Reshaping a minibinder against a bacterial helix

The binder covers a helical stretch of a bacterial protein annotated as containing a serine-tRNA synthetase type 1 N-terminal domain. This surface runs from small and nonpolar side chains at one end to leucines flanked by charged residues at the other. Every structure and effect described here is computed, and none has been measured.

Target: MGLLQRLKDDLRTGIATLRLGTVHAAGRALEETELLRMRLEARKLDQQLSDLYKDIGERAVDMKERGETAEHILHDPEVGRLVREVQALKESRKKLEAEMDEIRNEQ

Starting binder, 84 residues: SRVIDSIREGAEAIAEEAERSDDLARLVRLLRLLQELFRLVEEERDEVRRKGGDDEEEEEIDELEDTLIEYMEEVRKRIKRALA

The binder faces the target with its second and third helices. Each step makes swaps in the best design so far and is compared with it.

Problem. Binder L24 rests on target T22, I69 on target L36, R37 and L40, and L83 on target V23. Are L24P, I69V and L83I tolerated without loss of predicted affinity?

Solution. No, predicted affinity falls, and no reliable complex emerges. Proline may distort helix 2, and valine may fall short of the leucines.

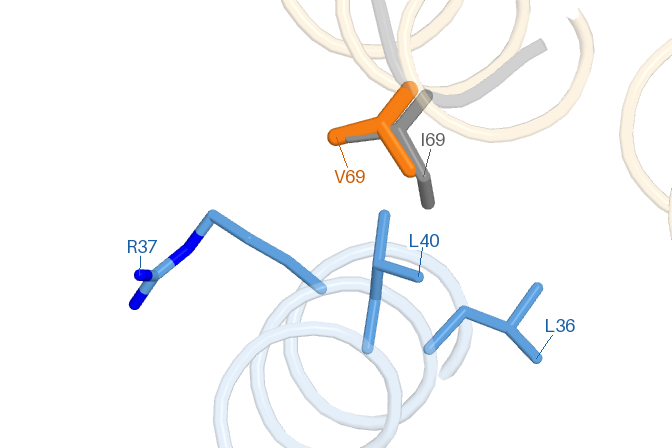
I69V near target L36, R37 and L40, with the old side chain gray, the new one orange and target residues blue. These views use one predicted model apiece and draw its polar contacts as dashes; some don't hold up in repeat predictions, and the text doesn't count them.

Problem. Binder E44 and Y71 make no lasting target contact. Do E44H and Y71F favour or disfavour complex formation?

Solution. They are predicted to disfavour it, leaving the binder's placement uncertain. The contacts do not explain why.

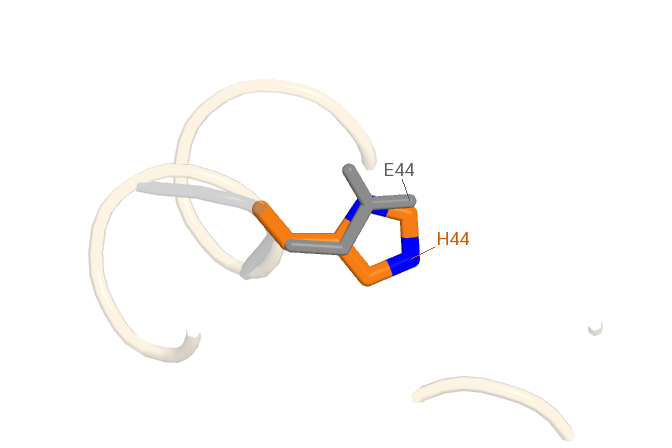
E44H overlaid on the earlier pose, with no target residue close enough to draw.

Problem. Binder R32 touches target A29 near the like-charged target R28, and L83 touches target V23. If R32E and L83M were made, would binding suffer?

Solution. No, it is expected to hold about steady, and the starting design is kept. E32 only grazes target A25 and A29, and M83 target A26 and L30. Lost packing may offset the relief of repulsion.

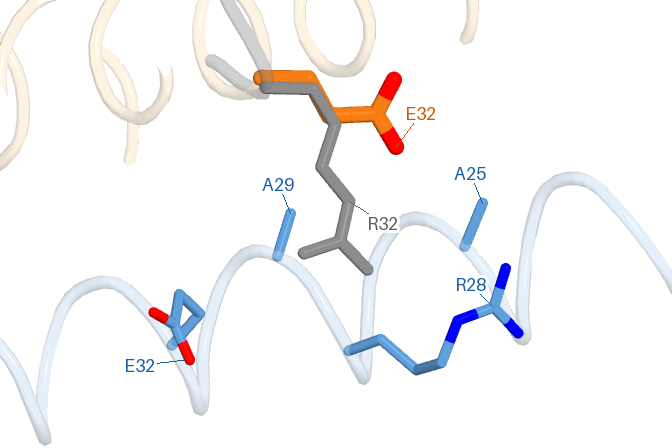
R32E near target A25, R28, A29 and E32.

Problem. Binder L24 meets target T22, and D66 forms a salt bridge with target K44. True or false: L24F with D66E strengthens predicted binding.

Solution. False; modelled binding weakens, with no dependable pose. Both side chains grow, so either might fit less well.

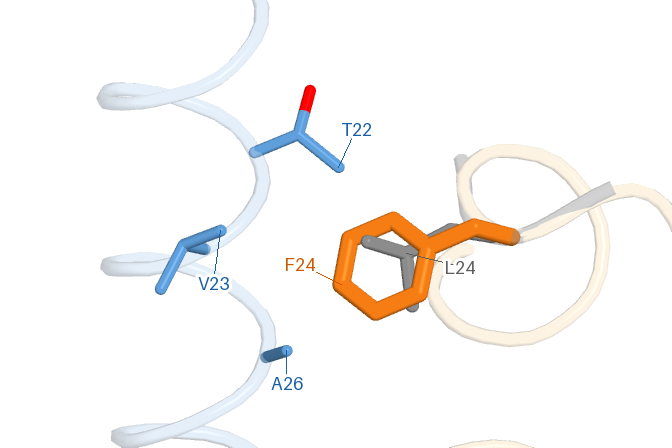
L24F overlaid on the earlier pose, near target T22, V23 and A26.

Problem. Binder L31 lies against target A29, and E65 pairs with target R43. Can you tell whether L31K and E65W improve or worsen predicted binding?

Solution. They worsen it, and the computed arrangement becomes uncertain. Lysine brings charge to a nonpolar contact, while tryptophan cannot form the salt bridge. Either could matter.

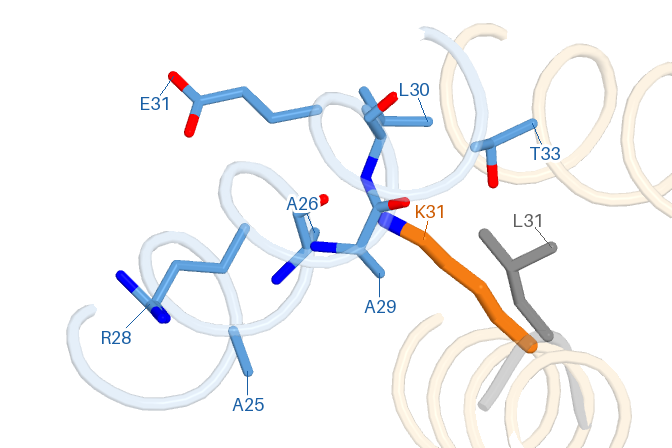
L31K overlaid on the earlier pose, near target A26, A29, L30 and T33.

Problem. Binder L31 and E65 still meet target A29 and R43. Do L31F and E65D reduce predicted affinity?

Solution. Yes, they reduce it, and no trustworthy pose results. These swaps keep the nonpolar character and the charge, which suggests that shape or reach also counts.

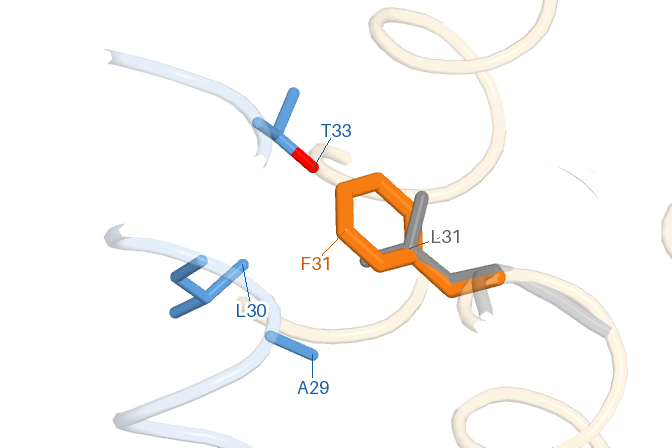
L31F overlaid on the earlier pose, near target A29, L30 and T33.

Problem. Binder V28 covers target A25 and A26. Binder Q35 hydrogen-bonds to target T33 and the A29 backbone, and touches target E32 and L36. Are V28T and Q35N tolerated without loss of predicted affinity?

Solution. Yes, predicted affinity even improves, and both swaps carry forward. T28 covers the same alanines, while N35 keeps both hydrogen bonds and adds packing on target T33. Binder L31 gains target L30 and F38 gains target L40, although I69 loses target L36 and R32 leaves target R28 and A29. The shorter amide may let the helices settle closer, but neither swap is tested alone.

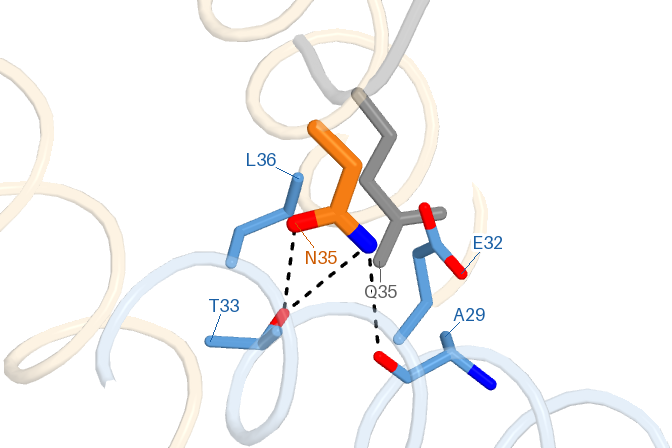
Q35N near target A29, E32, T33 and L36.

Problem. Binder T28 covers target A25 and A26, E42 pairs with target R39 and R43, and L83 touches target V23. Is complex formation favoured or disfavoured by T28V, E42D and L83K?

Solution. It is strongly disfavoured in the prediction, with no credible pose. Valine served at position 28 before, so the shortened acid or the lysine beside a nonpolar residue seems a likelier cause.

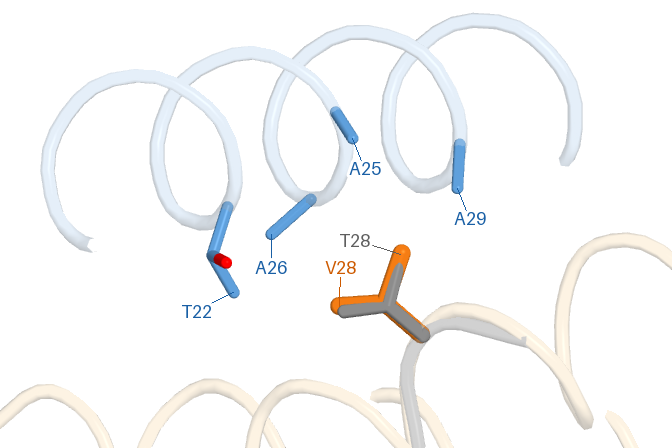
T28V overlaid on the earlier pose, near target T22, A25, A26 and A29.

Problem. Binder L24 rests on target T22, and K80 brushes target L30. If L24R and K80R were made, would binding suffer?

Solution. Yes, it is predicted to suffer badly, and the placement becomes unreliable. Arginine at 24 may be too large and polar for this end of the site, though K80R could contribute.

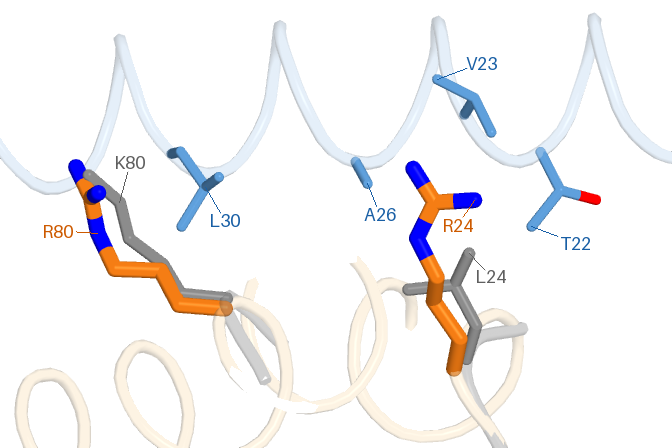
L24R and K80R overlaid on the earlier pose, near target T22, V23, A26 and L30.

Problem. Binder D5 and E60 have no regular target contact, while I79 touches target L30. True or false: D5P, E60A and I79V together strengthen predicted binding.

Solution. True, modelled binding improves, and all three carry forward. P5 and A60 stay out of the interface, and V79 keeps its contact. Binder K80 now presses on target L30 and L83 reaches target A26, while E42 loses its bridge to target R43. The smaller valine may let helix 3 approach, though the distant swaps could also contribute.

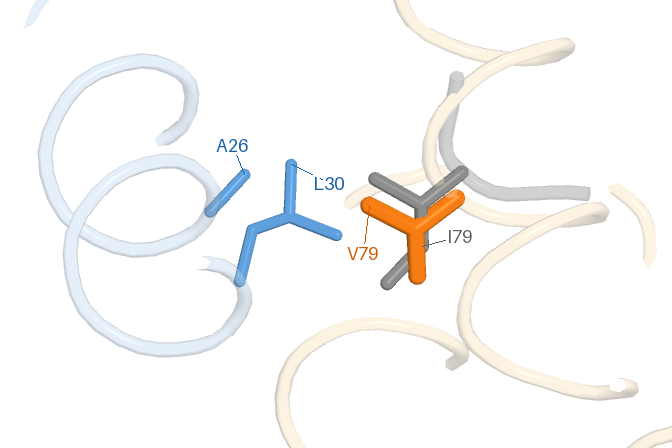
I79V near target A26 and L30.

Problem. Binder I69 lies against target R37 and L40, and R76 against target L30. Can you tell whether I69M and R76A improve or worsen predicted binding?

Solution. They improve it, and both join the best design so far. M69 spans target L36, R37 and L40, while A76 only skims target L30. Flexible methionine may fit between the leucines better, and removing an arginine may suit this nonpolar patch.

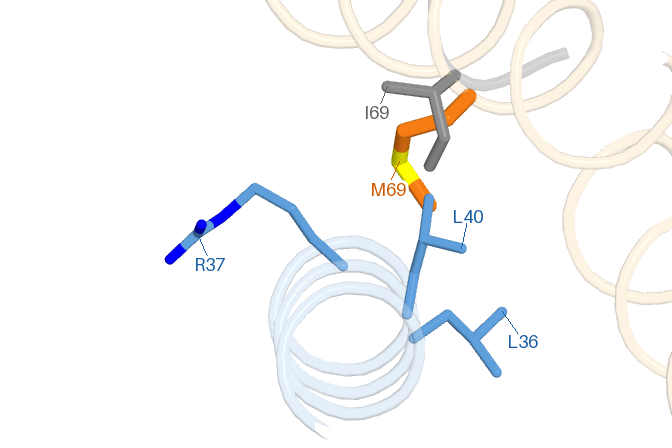
I69M near target L36, R37 and L40.

Problem. Binder L31 contacts target A29, L30 and T33, and E73 grazes target R37. Do L31V and E73A reduce predicted affinity?

Solution. Yes, sharply. V31 reaches only target A29, and A73 has no lasting contact. Binder N35 loses its backbone hydrogen bond, and R32 again approaches target R28. Valine seems too short to seat the helix, though losing the acid may also cost something.

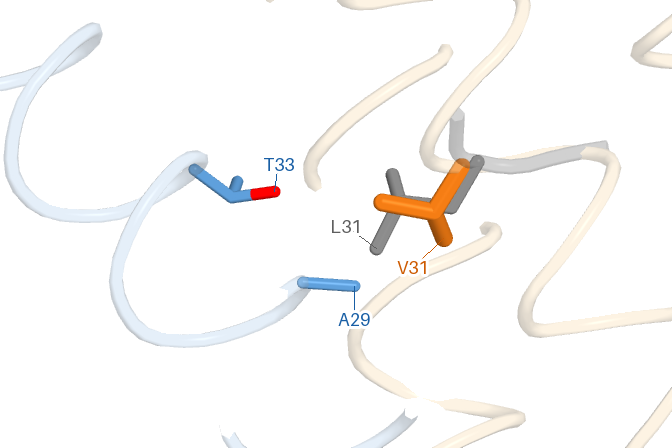
L31V near target A29 and T33, with the old binder overlaid on the new pose.

Problem. Binder F38 covers target L36 and L40, while E65 touches target L40 and pairs with target R43. Are F38L and E65R tolerated without loss of predicted affinity?

Solution. No, the predicted loss is large, and no convincing complex forms. Leucine offers less nonpolar surface, and the new arginine probably repels target R43.

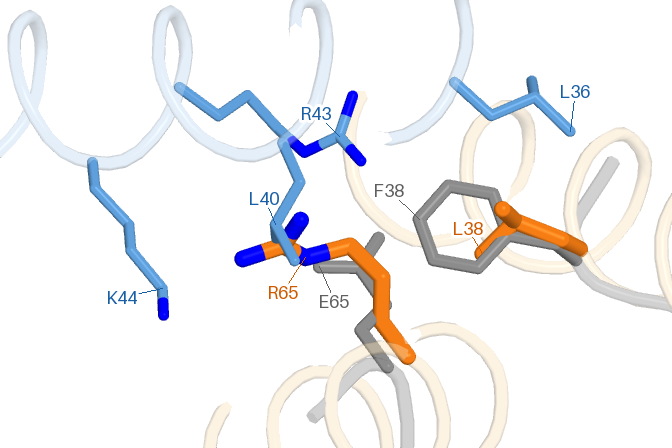
F38L and E65R overlaid on the earlier pose, near target L36, L40, R43 and K44.

Problem. Binder M69 spans target L36, R37 and L40, and A76 skims target L30. Do M69Y and A76I favour or disfavour complex formation?

Solution. They are predicted to disfavour it strongly, leaving the pose in doubt. A rigid ring or a branched side chain may crowd the face of helix 3.

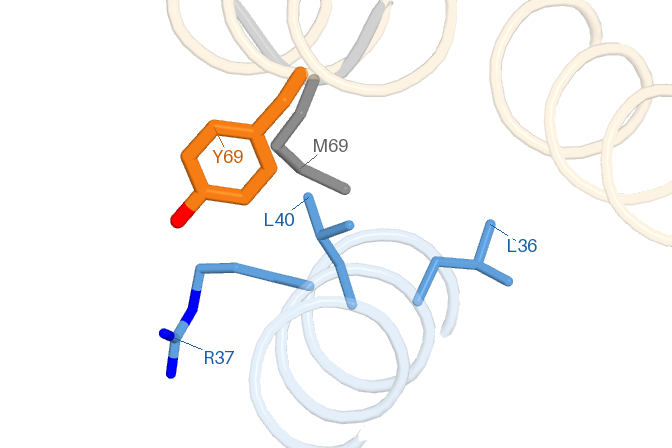
M69Y overlaid on the earlier pose, near target L36, R37 and L40.

Problem. Binder R39 pairs with target E32, and binder E42 with target R39 and, once again, R43. If R39H and E42H were made, would binding suffer?

Solution. Yes, a steep decline is expected. H39 keeps a hydrogen bond to target E32, but H42 makes no lasting contact. Binder N35 loses its backbone bond, F38 loses target L40, and M72 loses target T33. Histidine is mostly uncharged, so the missing salt bridges probably loosen the wider interface.

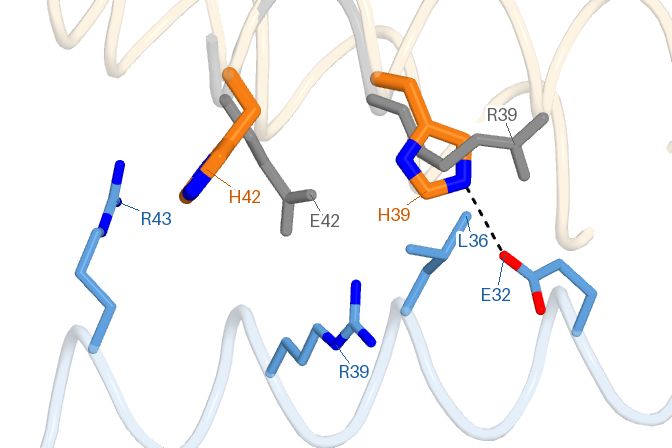
R39H and E42H near target E32, L36, R39 and R43.

Problem. Binder E65 meets target L40 and R43, K80 touches target L30, and A82 has no regular contact. True or false: E65K, K80L and A82K strengthen predicted binding.

Solution. False; modelled binding is much weaker, with no reliable placement. Charge reversal opposite target R43 is a plausible cause. Every replacement of E65 accompanies a loss, though always alongside other swaps.

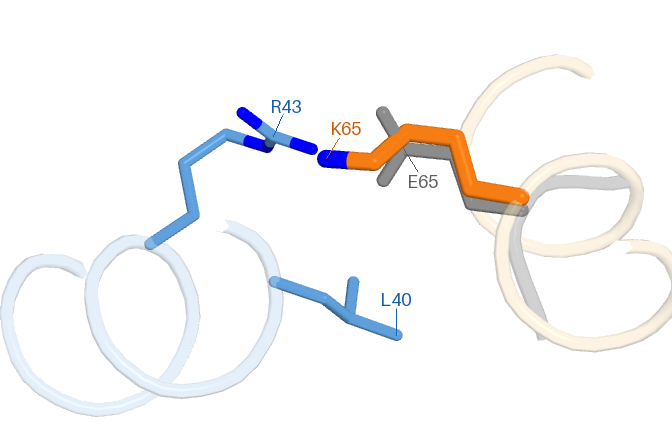
E65K overlaid on the earlier pose, near target L40 and R43.

The best design overall comes from the eleventh step and carries D5P, V28T, Q35N, E60A, I69M, R76A and I79V. Its predicted binding is far better than the starting design's, and its interface is modelled with confidence.

Final binder: SRVIPSIREGAEAIAEEAERSDDLARLTRLLRLLNELFRLVEEERDEVRRKGGDDEEEEAIDELEDTLMEYMEEVAKRVKRALA

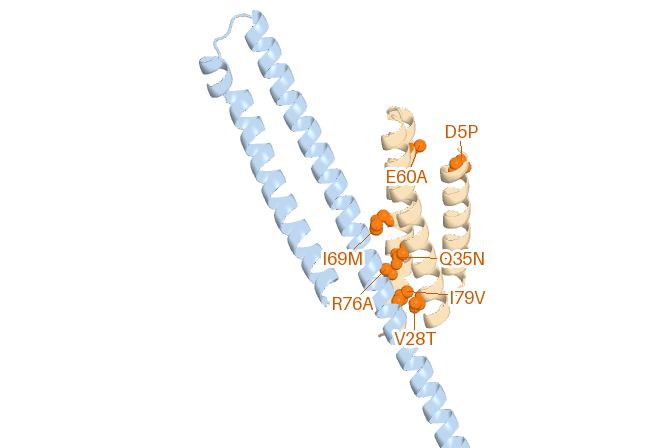
The whole final complex, with the target pale blue, the binder pale orange and changed side chains as orange spheres.

Because the swaps come in groups, preferences at single positions remain inferences. Along target T22 to L30, the predictions favour modest, uncharged side chains: binder L24, T28, L31, A76 and V79, with leucine or perhaps methionine at 83. In the middle, they favour a short amide at binder position 35, bonding to target T33 and the A29 backbone. Binder F38, M69 and M72 supply nonpolar cover around target L36 and L40.

The charged residues call for complementary partners: binder R39 for target E32, binder E42 and E65 for target R39 and R43, and binder D66 for target K44. The predictions argue against shortening, neutralising or reversing the acids at binder positions 42 and 65, replacing the leucines at 24 and 31, and adding bulk to the best design at 69 and 76.